Client: How does a binder grip a site that mixes exposed strand backbone, oily patches and charged loops? The target is a Streptomyces septum formation family protein.

Target sequence: MFALFLGAPGTGQAFAAADTDDIEVGDCFNTGAEIKAEAPAPLSVDIVPCEEPHQSEVFAVVTLPGGPYPGETKVIATADEKCRGRELFDYIGADPELPDTMRGYYYYPRPDNWADGDREISCFLADSAGPSTGSVRAATS

Starting binder: QEEDDDEDDEKRKDGRRRKPHRFFDRKELYIFILYMLYLQAEYFLKAVRYMQDNPDKDEEKLRYLKEKAKEYLRKFKKYLKKLKQ

Structure prediction before any mutation:
């Protein structure tokens, strides 16, 4: 019995579950658990419209070159550099309204992710105080 | 069959779970934004100075450059207040 609840898809489960190497710039997502540094993440995230409550918003994605795994230290150094780049400023603009609890994070490929074909660093913003509604993306052309 | 690939078992048990790595806290994010705003303001202030010294200056373009410089300086000051809070 489908109710006609306008705007009620995604009732706590993924409408578009995506691997963490499949999220794209502009995606908003949830993981079901609080975003905390070094806390285990699920294998996939729930992509939701940014108008819906979401933990995280992706502002940049970097694809690493193929070949042997570069090593975690080098991958992290690359992610630190790329996620602190011009892409963040361009995404949020010159006058963002960010809460004081907003933090920057990224997902990066670990050796086993790499073995499965993952080549992506995904840079995102997440509010440590809880979910957000609305996008922090500046008006774009 | 690939039974000799012990990495398959290890990958499926532990290694597919990603962990978010934090690269900015609030203070670092605001400092980054301040720096980018400063660079934008500096760019437009230099353009204003160059245009003012140009005998062929276009007053409309000069006004535009001045307004952009003021805009970025206002935003810089706004974010500086937020950092102090």
């Amino acid at each position: 019995m489908f109710a006609l609840f306008l705007g009620a898809p995604g009732t706590g489960q993924a409408f578009a579950a995506a691997d963490t190497d499949d999220i794209e710039v502009g995606d908003c997502f949830n993981t079901g658990a609080e975003i905390k540094a070094e806390a285990p993440a699920p294998l996939s995230v729930d992509i939701v419209p940014c108008e819906e409550p979401h933990q995280s918003e992706v502002f940049a994605v970097v694809t690493l070159p193929g070949g042997p795994y570069p090593g975690e230290t080098k991958v992290i150094a690359t992610a630190d550099e790329k996620c602190r780049g011009r892409e963040l400023f361009d995404y949020i603009g010159a006058d963002p309204e960010l809460p004081d609890t907003m933090r920057g994070y990224y997902y990066y490929p670990r050796p086993d992710n790499w073995a499965d074909g993952d080549r992506e660093i995904s840079c995102f913003l997440a509010d440590s105080a809880g979910p957000s509604t609305g996008s922090v993306r500046a008006a774009t052309s | 069959q690939e039974e000799d690939d012990d990495e398959d078992d290890e990958k499926r048990k532990d290694g597919r779970r990603r962990k978010p790595h934090r690269f900015f806290d609030r203070k670092e994010l605001y400092i980054f934004i301040l720096y980018m705003l400063y660079l934008q303001a500096e760019y437009f202030l230099k353009a204003v100075r160059y245009m003012q010294d140009n005998p062929d200056k276009d007053e409309e373009k000069l006004r535009y450059l001045k307004e952009k410089a003021k805009e970025y300086l206002r935003k810089f000051k706004k974010y500086l207040k937020k950092l102090k809070q």

Consultant: It has to combine backbone hydrogen bonds, nonpolar packing and compatible charges. All structures and binding effects here are computed, and only experiments could confirm them. Substitutions are always in the binder, and the partners I name belong to the target.

Client: What about R26→Y with L37→N? R26 forms a salt bridge with target D100, and L37 rests on F89.

Consultant: The mutant scores above the start and becomes the current lead. Y26 packs against D100, while N37 hydrogen-bonds to the backbone of A94. That new bond may help, though the two effects are not separated.

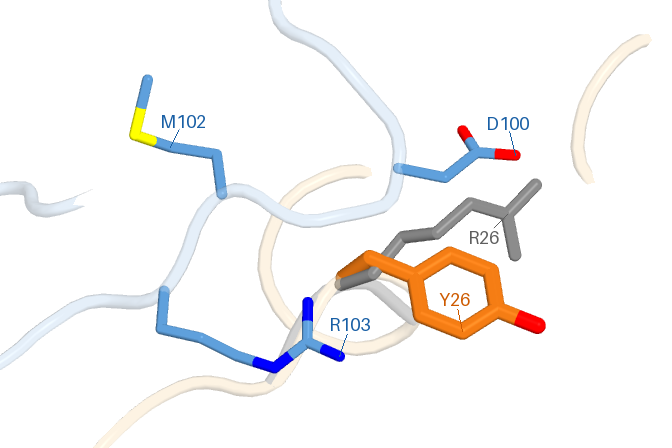
R26→Y near target D100, M102 and R103, with the old side chain gray, the new orange and the target blue. Only one of the repeated predictions is pictured each time, with dashes for its possible hydrogen bonds; the text follows the consensus of the predictions, so the two can differ.

Client: And R16→A with H21→G? R16 pairs with target D116, and H21 bonds to E38 and the Y106 backbone.

Consultant: This scores below the current lead. The pose shifts and those bonds disappear, with G21 bonding to the A39 backbone instead. Flexible glycine may loosen the binder's strand.

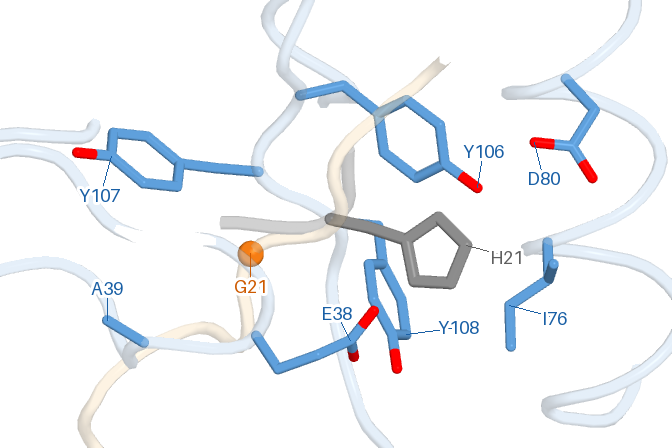
H21→G near target E38, A39 and Y106.

Client: Consider R18→I, K19→R and Y79→R. R18 reaches target T20, A41 and D118, K19 touches E38 and P40, and Y79 bonds to D95.

Consultant: The combination is predicted to be deleterious. R19 and R79 form salt bridges with E38 and D95, but I18 keeps only its Y107 packing. The new charge pairs apparently cannot offset what is lost.

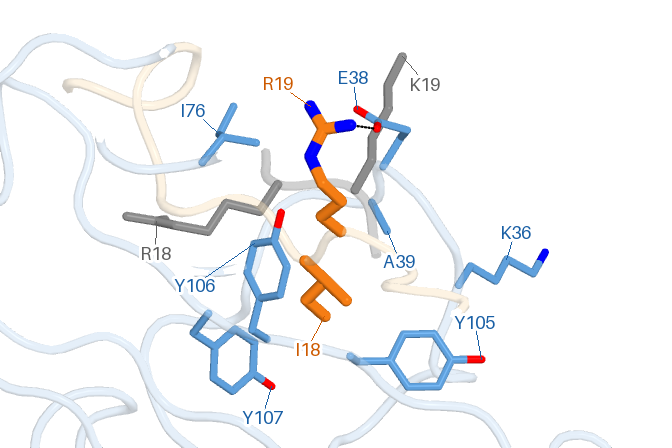
R18→I and K19→R near target E38, A39 and Y107, with the old binder laid onto the new pose.

Client: What if R16→A accompanies P20→L? R16 has its D116 salt bridge, and P20 sits against target I35 and Y107.

Consultant: The predicted effect is neutral, so the current lead stays. L20 packs among Y105, Y107 and F124, keeping the backbone bond to E38. Either the salt bridge is dispensable or the leucine compensates.

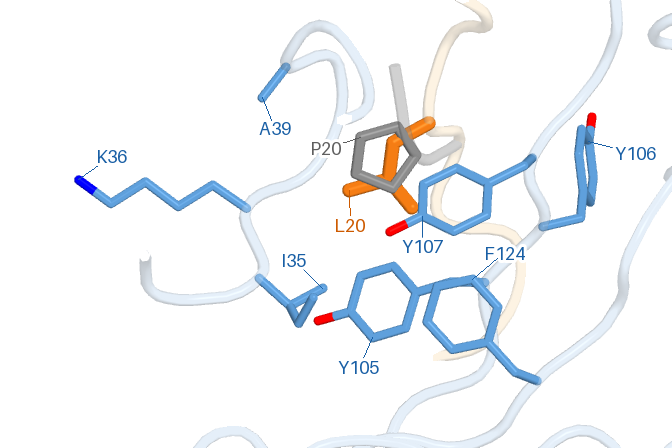
P20→L near target Y105, Y107 and F124.

Client: How do Y26→M and Y30→K fare? Y26 lies on target D100, and Y30 bonds to the L98 backbone.

Consultant: They score below the current lead, although M26 touches L98 and D100, and K30 pairs with D100. This loop may prefer at least one aromatic neighbor to an added charge.

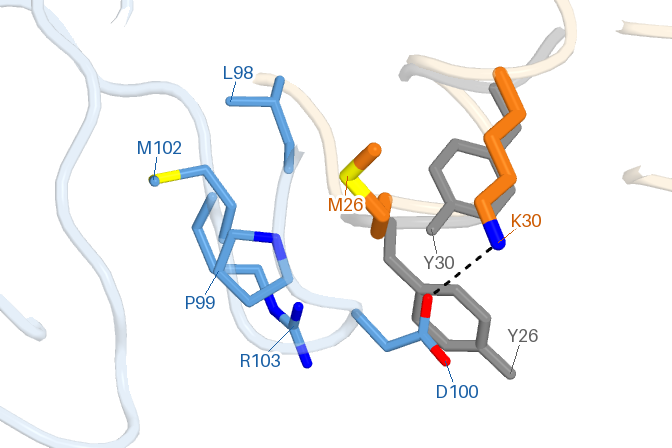
Y26→M and Y30→K near target L98, P99 and D100.

Client: And K19→P with D25→N? K19 touches target E38 and P40, near the like-charged R110, while D25 only grazes M102 and R103.

Consultant: The mutant scores about level. P19 packs on A41, and N25 remains peripheral. Relief from repulsion might balance the backbone bonds lost by binder residues 18 and 20.

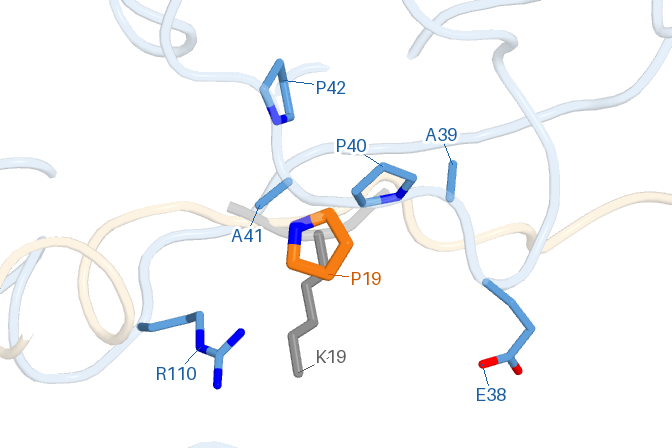
K19→P near target P40, A41 and R110.

Client: What of D14→Q and I33→V? D14 brushes target R110, and I33 contacts I92 and P96.

Consultant: Together they are predicted to be deleterious. Q14 has no lasting partner, and V33 reaches only P96. Valine may be too short for this nonpolar patch.

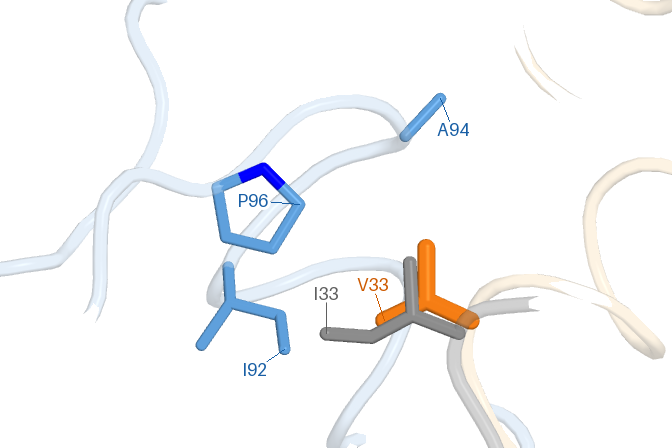
I33→V near target I92, A94 and P96.

Client: Suppose R18→V joins H21→G. R18 bonds to target T20, A41 and D118, and H21 to E38 and Y106.

Consultant: That scores below the current lead. The pose moves, leaving V18 on P40 and L43, and G21 bonded to A39. Giving up both sets of bonds probably unsettles this stretch.

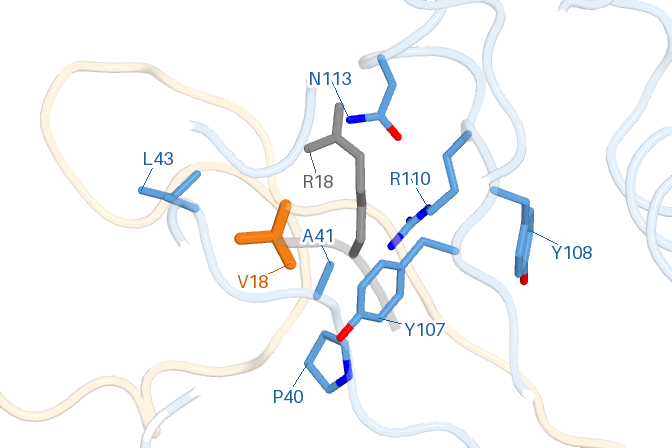
R18→V near target P40, A41 and L43.

Client: How about R16→D, H21→G and K75→A? That alters the D116 salt bridge, the bonds to E38 and Y106, and packing on target A94 and D95.

Consultant: This is predicted to be neutral. D16 and G21 make only glancing contact, and A75 retains A94. The pose shifts again, and binder R17 takes over the D116 salt bridge, perhaps compensating. Glycine at 21 therefore does not always lower the score.

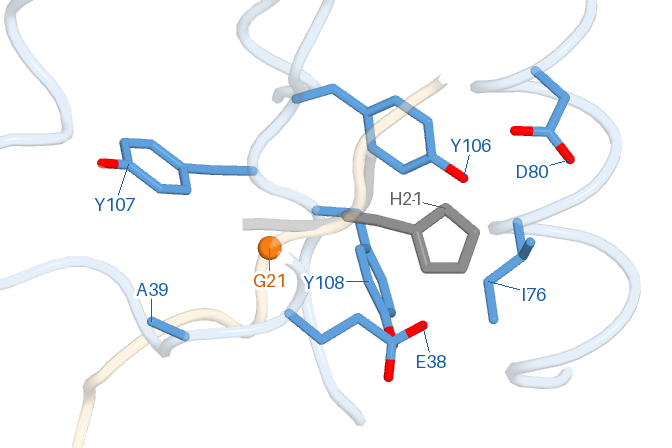
H21→G near target E38, Y106 and Y108.

Client: And D14→E, K19→I and F24→V? D14 skims target R110, K19 touches E38 and P40, and F24 covers R84 and L88.

Consultant: The score is about unchanged. E14 stays marginal, I19 packs on E38, P40 and R110, and V24 keeps the backbone bond to G104. That bond may matter more than the ring.

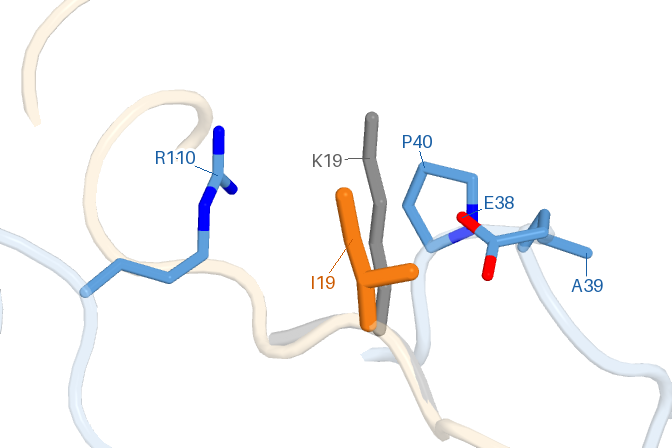
K19→I near target E38, P40 and R110.

Client: What happens with D14→Y and F23→W? D14 hardly meets R110, while F23 nestles among target F59, C83, R84 and Y106 and bonds to the G104 backbone.

Consultant: The mutant scores below the current lead. Y14 just brushes D112, and W23 lies against A37, R103 and Y105 without the former backbone bonds. Tryptophan seems too bulky for the pocket.

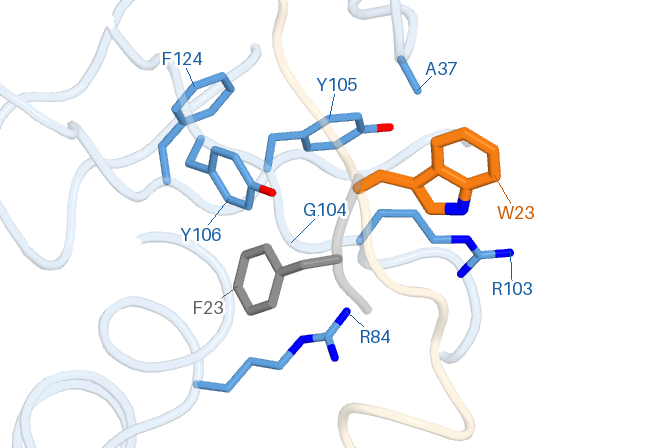
F23→W near target A37, R103 and Y105.

Client: Take K11→L with R17→Y. K11 has no stable contact, and R17 touches target P40 and bonds through its backbone to R110.

Consultant: The pair is predicted to be beneficial and joins the current lead. L11 packs on P40 and A41, while Y17 lies against P40 and R110 and adds a backbone bond to N113. Both plausibly suit a proline-rich loop, and less positive charge near R110 may help.

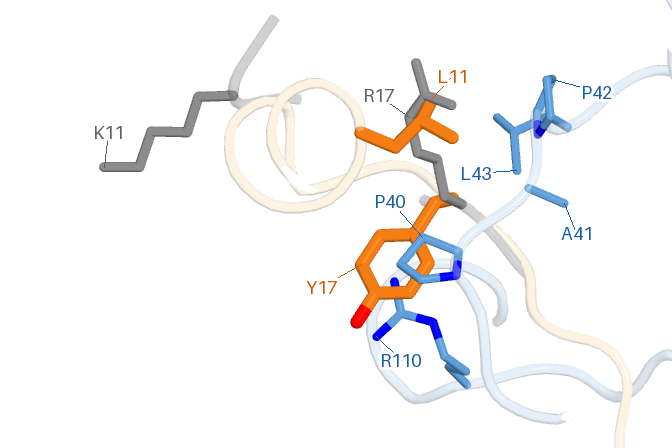
R17→Y and K11→L near target P40, A41 and R110.

Client: What about F24→M, I33→L and E71→M? F24 contacts target R84 and L88, I33 contacts I92 and P96, and E71 has no steady partner.

Consultant: This scores above the current lead and replaces it. M24 keeps L88 and the G104 bond, L33 spans F89 and P96, and M71 stays off the target. Leucine may fit the patch better, but no substitution can be credited alone.

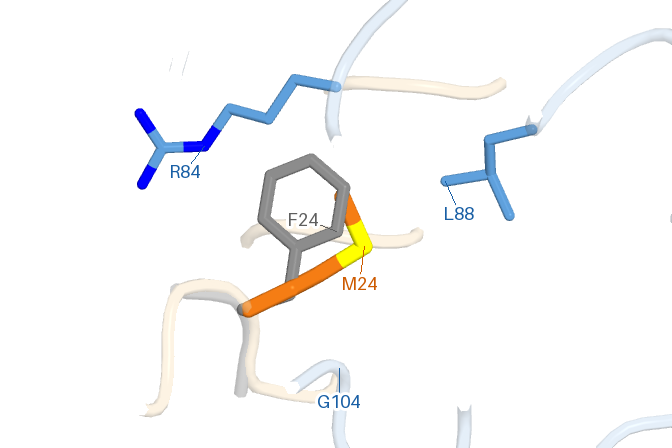
F24→M near target R84, L88 and G104.

Client: And L11→K with R22→W? L11 covers target P40, A41 and P42, and R22 lies on Y105 and the like-charged R103.

Consultant: The prediction is deleterious. W22 keeps the same partners, but K11 leaves for D112, and binder Y17 loses its bonds to R110 and N113. Uncovering the proline-rich loop is a plausible cost.

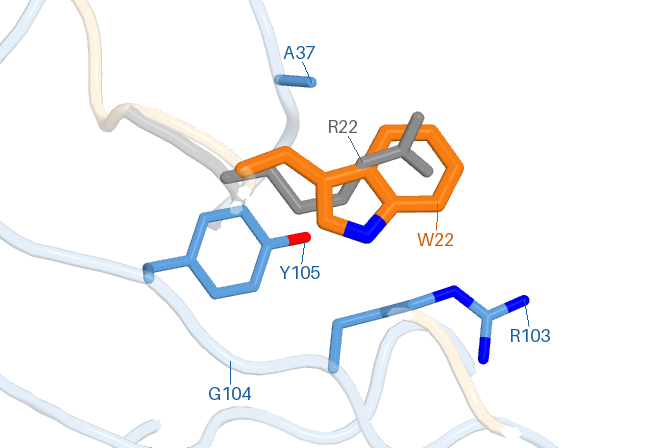
R22→W near target R103 and Y105.

Client: How do R18→V and P20→A compare? R18 now bonds to the backbones of target A41 and L43, and P20 touches I35 and Y107.

Consultant: They score about the same as the current lead. Both keep Y107 packing and their respective backbone bonds to A41 and E38. Arginine at 18 seems replaceable when the backbone stays in place.

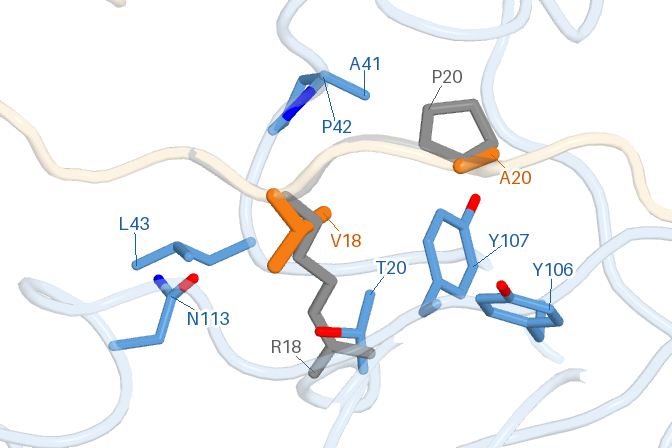
R18→V and P20→A near target T20, A41 and Y107.

Client: What of R22→I with Y72→M? R22 rests on target R103 and Y105, and Y72 on F89 and A94.

Consultant: That mutant scores far below the current lead. I22 retains its partners and adds A37, whereas M72 has no steady contact. Lost aromatic packing is a likely cause, although both substitutions for R22 occur in lower-scoring mutants.

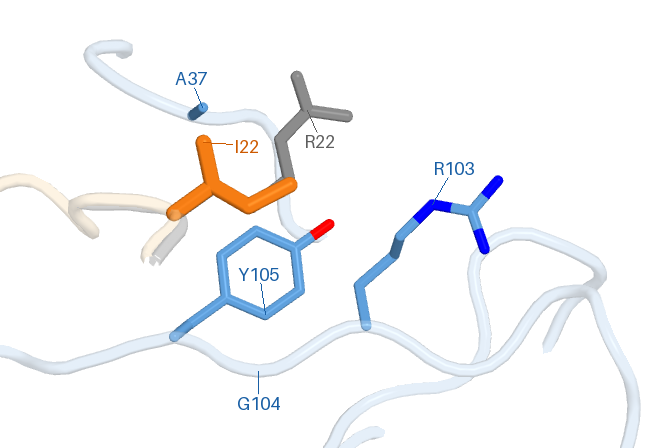
R22→I near target A37, R103 and Y105.

Client: And E28→N with Y79→E? E28 forms a salt bridge with target R84, and Y79 bonds to and packs on D95.

Consultant: These are predicted to be strongly deleterious. N28 loses contact, E79 puts negative charge beside D95, and binder K75 loses its salt bridge there. Repulsion probably compounds the lost attractions.

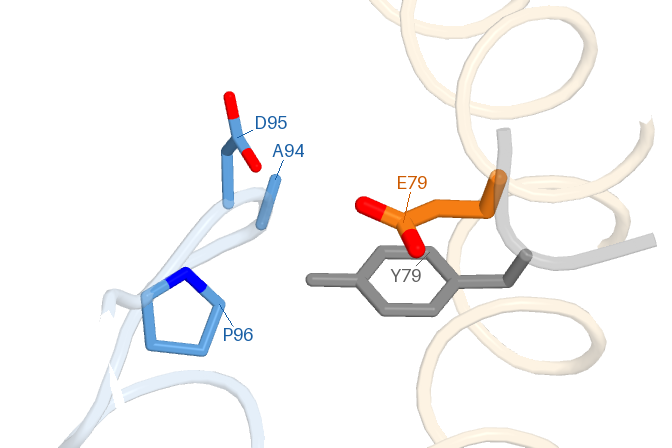
Y79→E near target A94, D95 and P96.

Client: What about F23→S and Q40→L? F23 fills the pocket by target F59, C83 and Y106, and Q40 bonds to R86 and touches F89.

Consultant: The score falls far below the current lead. S23 keeps the backbone bonds but packs only on Y106, and L40 keeps F89 without the R86 bond. An emptied pocket probably contributes much of the loss.

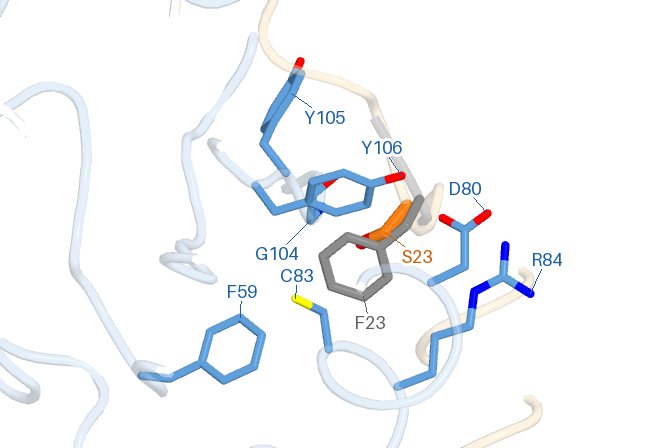
F23→S near target F59, C83 and Y106.

Client: Which design is best overall?

Consultant: The one carrying K11→L, R17→Y, F24→M, R26→Y, I33→L, L37→N and E71→M. It scores far above the start, with a confidently predicted interface.

Final binder: QEEDDDEDDELRKDGRYRKPHRFMDYKELYIFLLYMNYLQAEYFLKAVRYMQDNPDKDEEKLRYLKEKAKMYLRKFKKYLKKLKQ

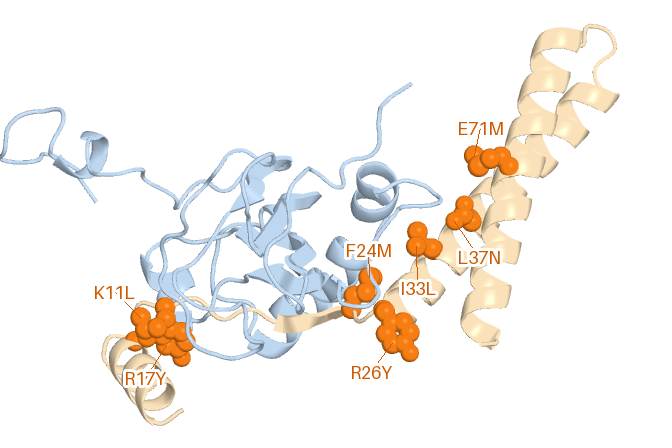
The whole final complex, with the target pale blue, the binder pale orange and changed side chains as orange spheres.

Client: So what does this target want?

Consultant: The predictions, all from combined substitutions, favor a binder strand at 21 to 24 bonded to the backbones of target Y106 and G104, with phenylalanine at 23 filling the pocket. They favor leucine at 11 and tyrosine at 17 against target P40. Around target F89, the best design uses nonpolar F32, L33 and M36, aromatic Y72, and the amides of N37 and Q40. Binder E28 complements target R84, Y26 and Y30 meet D100, and K75, K78 and Y79 meet D95.

Binder positions 16, 19 and 20 look more tolerant. The predictions argue against tryptophan or serine at 23, shortening 33, losing the ring at 72 and placing an acid beside target D95, and they suggest caution with glycine at 21.